The starting design is a nanobody modelled against a lipocalin-like domain-containing protein from Lentzea, with its CDR3 loop reaching in among the target's strands. All structures and binding effects described here are computed, and none is measured.

Target sequence: MEIAGQWRVRVGRPGGETESELDFAEDGTATLVKGGRGSGTWTATGAGTFSYRITEEMTDPAGTVEINQDAVLNGDAFVSSGITTVRLADGSTIREAHVRITALRRT

Starting nanobody: QWQLVESGGGLVQAGGSLRLSCTASGFTFSDLAFGWYRQTAGNEREWVAFIFPNLVTTYADSVKGRFTISRDNAKNTVYLQMNSLKPEDTAVYYCAAAFIGDFGYRDRMDYWGQGTPVTVSS

Predicted structure:
């Protein structure tokens, strides 16, 4: 089982499905390389399981979006779920929706 | 297909009030965050106010205490109540929407209305 690599991520949203790309580096760095800008970490959590956390910066309003996901790897695919948290520069913290994500390894 | 339609703009005297509305049509309104932005000729759009699905609100410093954003999920409508208006508030006001439950939050601010002009006379 190999978590490191590039992944095509799909999420269902109002108005249709969107696509993003993640890069999981061997050193535990996670990067949102397409469909947004963000970075963070990933960590193996068991046989065929891992977690990842991506942080994006917001402007207008200023703040951060923290995306936390627990994932199950199955071959060249994974599914993940978790909570997104928004922190605003004005001191507000917003806990948002539980999000489910599917991904395929990029060929 | 998303559609955002603003209404309620017009001409008002300084010190007056206006209420802007933004009606959304499409899929699930309650999962979206909404914002109001404004633009004067020759300038970039300026953020004014933002409301999250859990009803938390935030405002630009220039409008705090004067403007109130609210939402009515049953009517798929977002409001901007503008009080104590100043000539500096003159702009075209745009409604915008974002999905913030996953990646690409900033990229989802591409859902924009066509704008409603507001003129505040001295």
């Amino acid at each position: 089982m190999e978590i490191a690599g590039q992944w095509r991520v799909r999420v269902g949203r109002p108005g249709g499905e969107t696509e993003s790309e993640l890069d999981f580096a061997e050193d535990g760095t996670a990067t949102l390389v397409k469909g947004g800008r963000g970075s963070g970490t990933w960590t193996a959590t068991g046989a065929g399981t891992f977690s990842y956390r991506i942080t994006e910066e917001m402007t207008d309003p200023a703040g951060t979006v923290e995306i936390n996901q627990d994932a199950v790897l199955n071959g060249d695919a994974f599914v993940s779920s978790g909570i997104t948290t928004v922190r605003l520069a004005d001191g507000s913290t917003i806990r948002e929706a539980h999000v489910r994500i599917t991904a395929l390894r990029r060929t | 297909q998303w559609q955002l339609v603003e209404s309620g703009g017009g001409l008002v005297q300084a010190g007056g009030s206006l209420r802007l509305s933004c009606t959304a049509s499409g899929f699930t309104f309650s999962d979206l965050a909404f914002g109001w932005y404004r633009q004067t000729a020759g300038n970039e759009r300026e953020w004014v106010a933002f409301i999250f699905p859990n009803l938390v609100t935030t405002y630009a410093d220039s409008v705090k205490g004067r403007f109130t954003i609210s939402r009515d999920n049953a009517k798929n409508t977002v409001y901007l109540q503008m009080n104590s208006l100043k000539p500096e508030d003159t702009a075209v006001y745009y409604c915008a929407a974002a999905f913030i439950g996953d990646f690409g939050y900033r990229d989802r601010m591409d859902y924009w209305g066509q704008g409603t002009p507001v003129t505040v006379s001295s």

Numbering runs sequentially along each chain, without an antibody scheme. The binder's F103 sits in a largely hydrophobic pocket that includes target V9, L22, L32, I67 and I101. CDR2 lies against target P61, V86, L88 and I94, while CDR1 meets target P14.

The first candidate combines T58V in CDR2 with D102G in CDR3. T58 rests on target P61 and L88, and D102 touches target V11 and forms a salt bridge with R13. The result is a predicted gain, making this the current lead. V58 keeps the same neighbours, G102 makes little contact, and binder D110 takes over the salt bridge. Valine may suit its nonpolar surroundings, or glycine may relax the loop, but their effects cannot be separated.

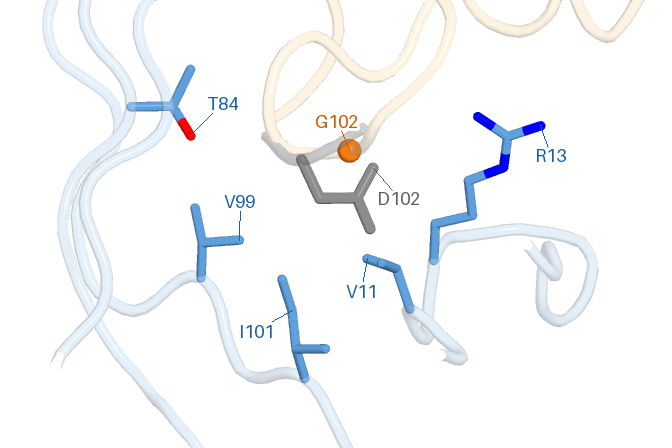
D102G, with the old side chain gray, the new residue orange, and target V11, R13, T84, V99 and I101 blue. Dashes in these pictures mark polar contacts in a single prediction; only those that persist from model to model count as bonds in the text.

Next come V56I and G102D. V56 in CDR2 contacts target I94, while G102 grazes target V11, E56 and I67. The candidate comes out far behind in the prediction. It has no reliable pose, so contacts cannot explain the loss.

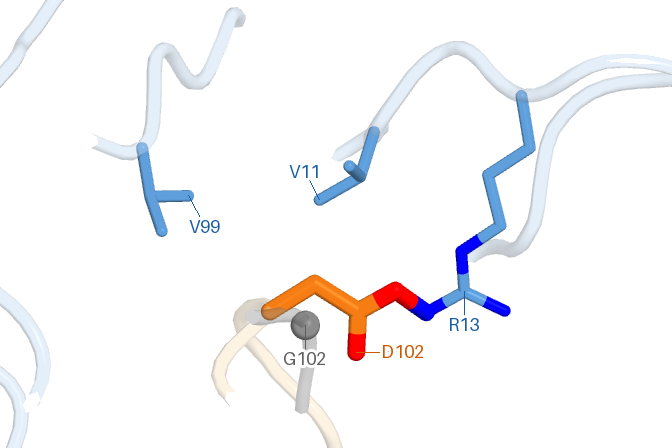
G102D beside target V11, R13 and V99.

Y105R replaces a CDR3 tyrosine lying against target M58. The change is predicted to boost binding and is carried forward. R105 only brushes target G35 and G36, but the backbone of binder residues 101 to 103 gains hydrogen bonds to target R13 and T84. The benefit probably comes from the loop settling differently, even though binder D110 loses its salt bridge.

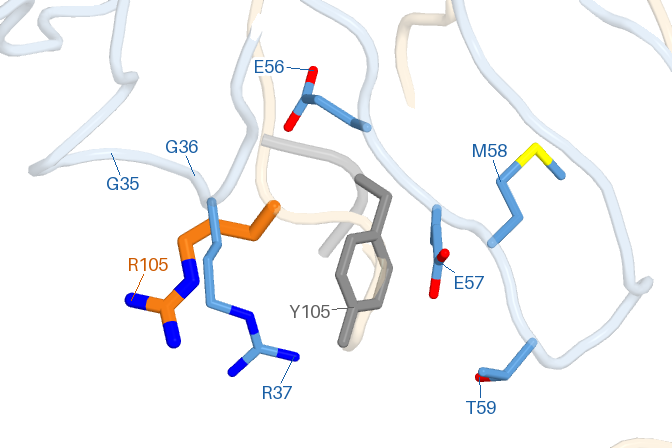
Y105R with target G35, G36, E56 and M58.

F99E puts an acid where a CDR3 ring leans on target R13. The predicted effect is negative. E99 does form a salt bridge with that arginine, but binder G101 and G104 lose backbone hydrogen bonds to target R13 and E56. The new charge pair apparently fails to make up for the ring and those bonds.

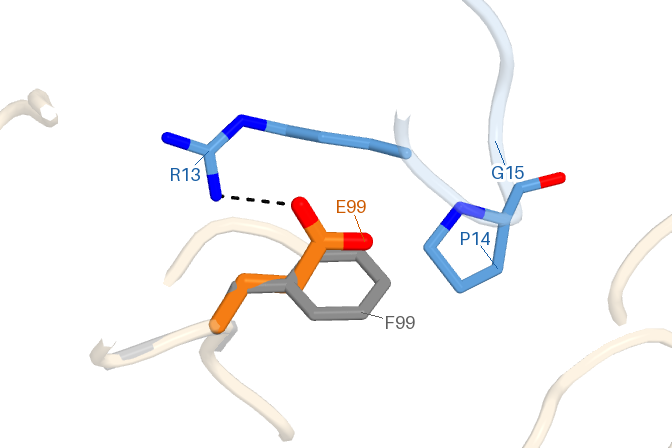
F99E next to target R13, P14 and G15.

Another candidate joins G104P with R106S in CDR3. G104 hydrogen-bonds through its backbone to target E56, and R106 pairs with the same glutamate while touching target E57, M58 and V65. A large predicted loss follows. P104 makes only glancing contacts and S106 holds none steadily. Removing the arginine's contacts is a plausible cause, though proline may contribute.

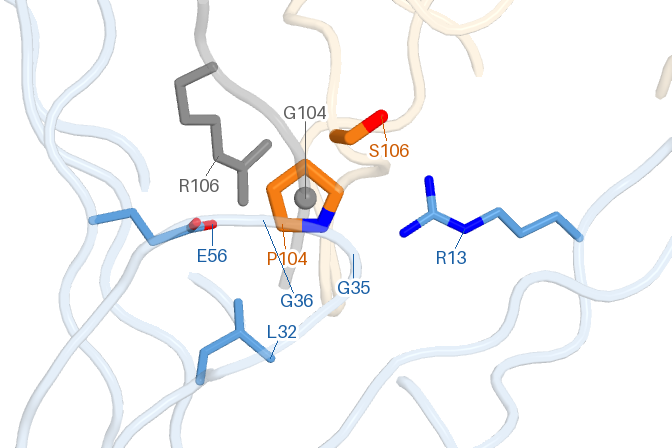
G104P and R106S near target R13, L32 and E56, with the old binder overlaid on the new pose.

F99G and R106H replace the ring on target R13 and the arginine paired with target E56. Together they are expected to reduce affinity sharply. No dependable pose emerges, perhaps because two supports of the loop go at once.

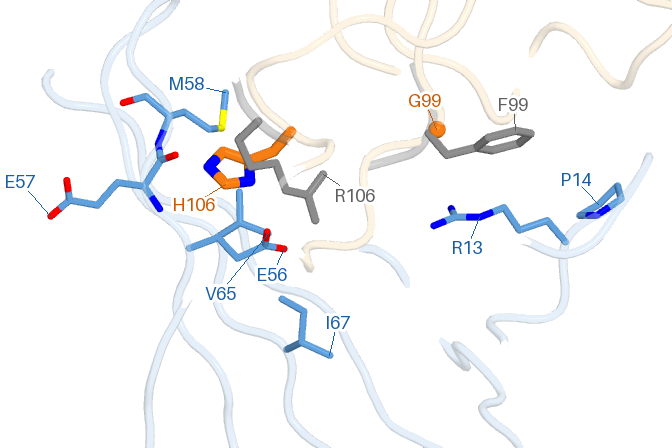
F99G and R106H overlaid on the earlier pose, near target R13, P14, E56 and M58.

I100F is then tried with G104P. I100 in CDR3 touches target E96, and G104 has its backbone bond to target E56. This pair comes out ahead in the prediction and becomes the current lead. F100 lies against target M58, V65 and V86, with a backbone hydrogen bond to T84. P104 meets target L32 and E56, and binder G101 now bonds to target H98 and V99. The aromatic ring seems well matched to that hydrophobic patch, and proline may steady the loop. Neither is tested alone, but proline at 104 is evidently tolerated with this partner.

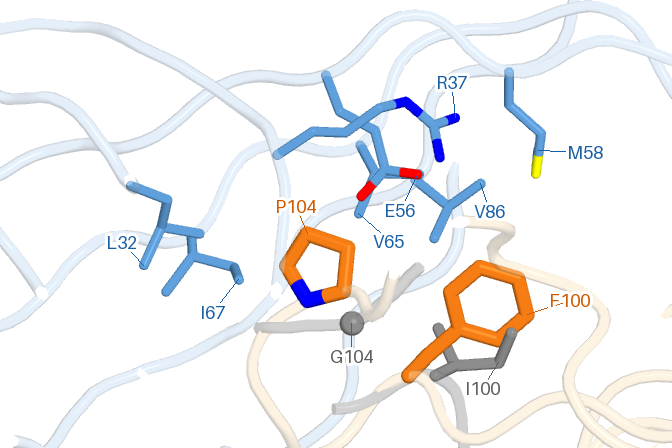
I100F and G104P among target L32, E56, M58, V65 and V86.

G101P alters the glycine whose backbone bonds to target H98 and V99. It is predicted to diminish binding greatly. P101 rests on target T84 and E96, the pose shifts, and binder F27, Y37 and P53 lose contacts. Proline has no backbone amide hydrogen and allows few conformations, which likely conflicts with the close backbone pairing here.

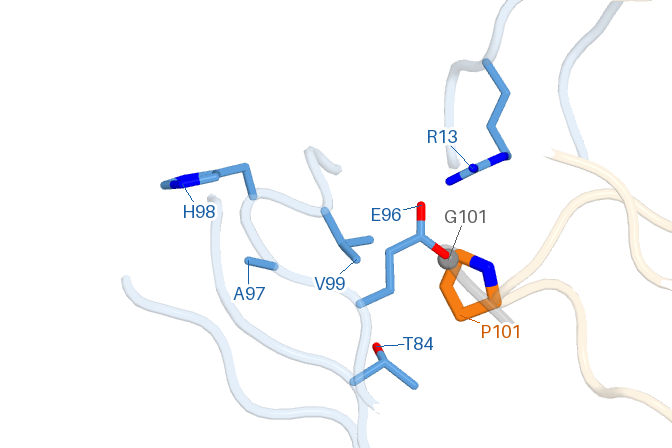
G101P with target T84, E96, H98 and V99.

F99E returns on the current lead, where F99 contacts target R13, P14 and V99. This time the predicted loss is large, and the binder cannot be placed with confidence. Both results suggest that a broad nonpolar face serves this position better than a complementary charge.

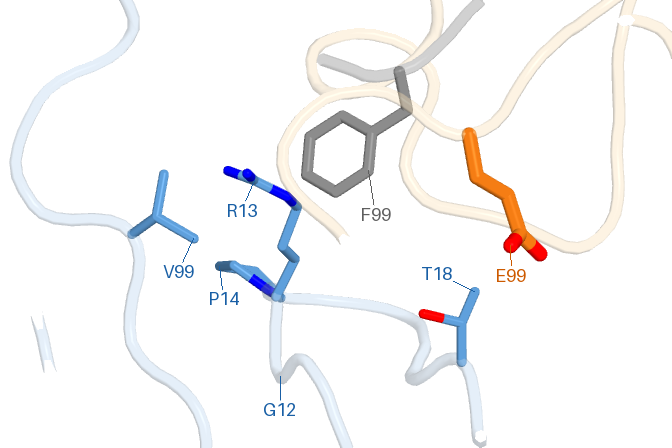
F99E among target G12, R13, P14, T18 and V99.

The next candidate carries F50S in CDR2 and Y111L in CDR3. F50 covers target P61, while Y111 skims target R13 and P14. The predicted effect is strongly negative. S50 hardly reaches target D60 and P61, L111 has no lasting contact, and binder Y37 loses its hydrogen bond to target D60. Losing the ring against proline may be the main cost, although the pairing leaves that open.

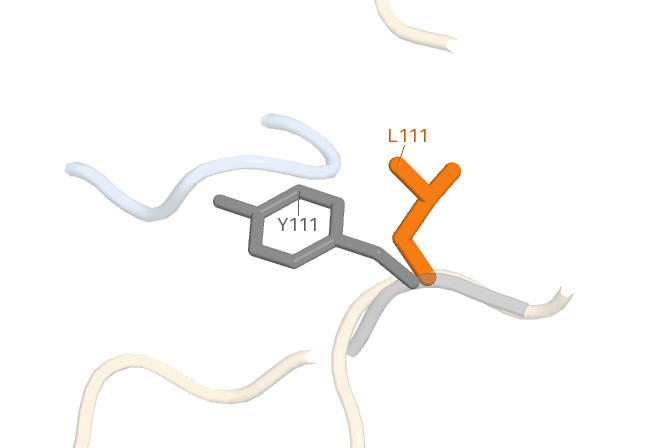
Y111L, with the old binder overlaid on the new pose and no target residue close enough to draw.

G102D and R105Y restore two starting residues. G102 lightly touches target V11, I67, H98 and V99, and R105 lies against target T18 and the like-charged R13. The candidate falls far behind in the prediction. Without a trustworthy pose, the cause stays unclear.

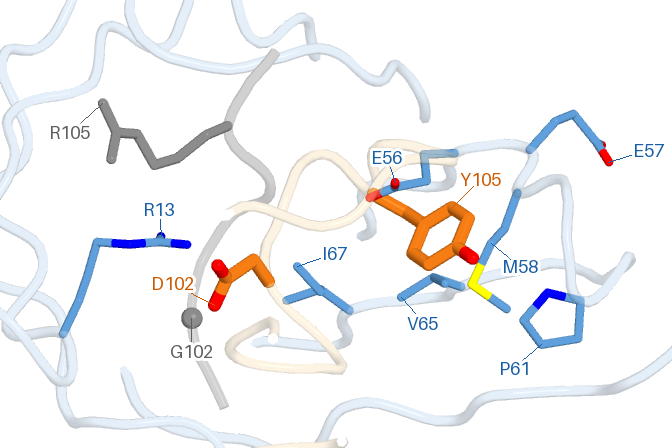
G102D and R105Y overlaid on the earlier pose, near target R13, E56, M58 and I67.

R105Y alone takes that arginine away from target R13 and T18. It is expected to reduce affinity substantially. Y105 contacts target E56, M58 and V65 and hydrogen-bonds to the backbone of T59, but binder G101 loses its bonds to target H98 and V99. Tyrosine may draw the loop away from more valuable backbone interactions, which fits the earlier predicted gain from Y105R.

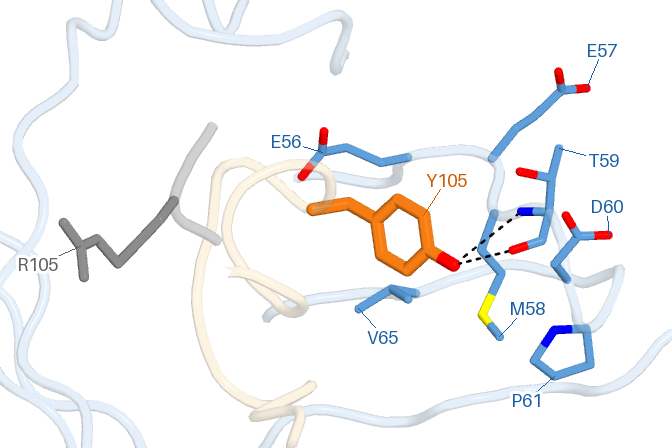
R105Y near target E56, M58, T59 and V65, with the old binder overlaid on the new pose.

F103L shrinks the side chain in the pocket, where it touches target V9, V11, L22, L32, Y52, I67, H98 and I101. The prediction shows a large loss. Leucine keeps part of this packing but no longer reaches target V9, Y52, I67 or H98. Being hydrophobic seems insufficient without the size and shape to fill the space.

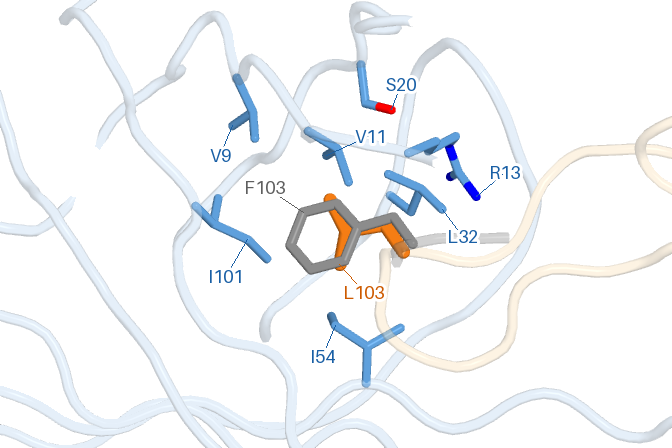
F103L among target V9, V11, L32 and I101.

In CDR1, L32W enlarges a binder leucine resting on target P14. The change is predicted to diminish binding markedly. Tryptophan still touches that proline, but binder F27 no longer does, and binder Y37 and P53 also lose contacts. The bulkier ring probably disturbs how the nanobody sits.

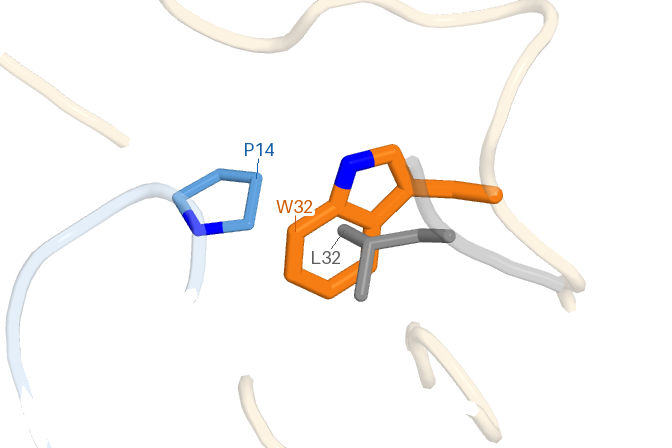
Binder L32W beside target P14.

R105Y is also paired with D110T in CDR3. R105 touches target R13 and T18, and D110 forms a salt bridge with that same arginine in the current lead. The candidate comes out behind in the prediction. Y105 again turns toward target E56, M58 and V65, T110 finds no steady partner, and the pose shifts. The predicted loss is milder than for R105Y alone, for reasons the contacts do not settle.

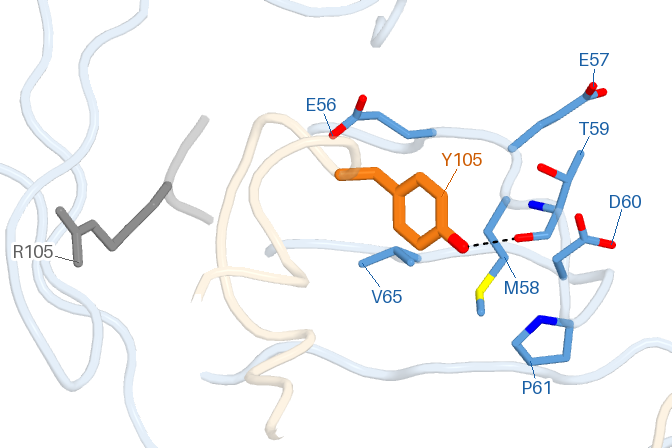
R105Y beside target E56, M58, T59 and V65, with the old binder superimposed on the new pose.

N54Y and F103S change a CDR2 residue touching target I94 and the ring filling the pocket. The predicted effect is heavily negative, and no credible pose is found. A small polar serine would leave the pocket largely empty, in keeping with F103L, though N54Y may share the blame.

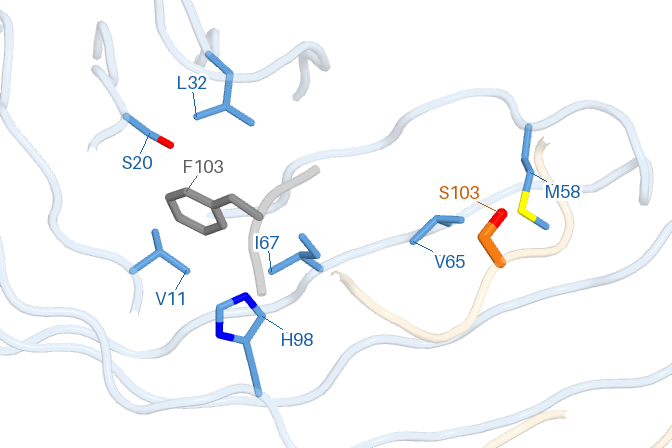
F103S overlaid on the earlier pose, among target V11, L32, I67 and H98.

The best design overall carries T58V, I100F, D102G, G104P and Y105R. It comes out far ahead of the start in the prediction, and its interface is modelled with moderate confidence.

Final nanobody: QWQLVESGGGLVQAGGSLRLSCTASGFTFSDLAFGWYRQTAGNEREWVAFIFPNLVTVYADSVKGRFTISRDNAKNTVYLQMNSLKPEDTAVYYCAAAFFGGFPRRDRMDYWGQGTPVTVSS

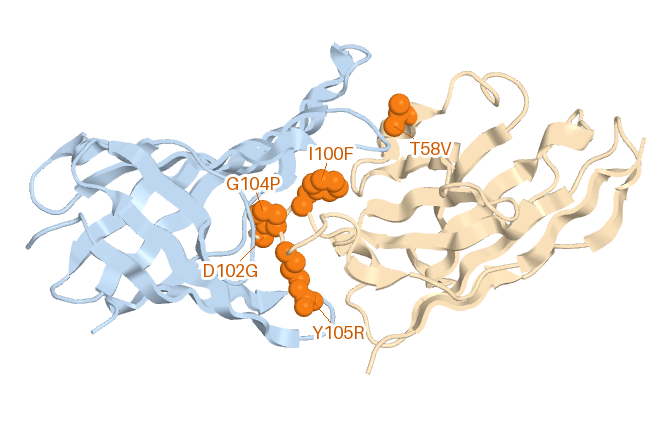
The final complex, with the target pale blue, the binder pale orange and side chains that differ from the start as orange spheres.

Against this target, the predictions favor a CDR3 anchored by aromatic rings: F103 in the hydrophobic pocket, F99 on target R13 and P14, and F100 on target M58, V65 and V86, the last introduced together with P104. They also favor glycine at binder positions 101 and 102 and arginine over tyrosine at 105, apparently so that the loop's backbone can hydrogen-bond to the target. Around this core, the preferred design keeps nonpolar side chains, with F27 and L32 on target P14, F50 and V58 on target P61, and F52 on target V86, L88 and I94. Its R108 and D110 form salt bridges with target E56 and R13, respectively. The predictions argue against shrinking the binder's F103, trading its F99 for a charge, placing proline at 101 or crowding position 32 with tryptophan.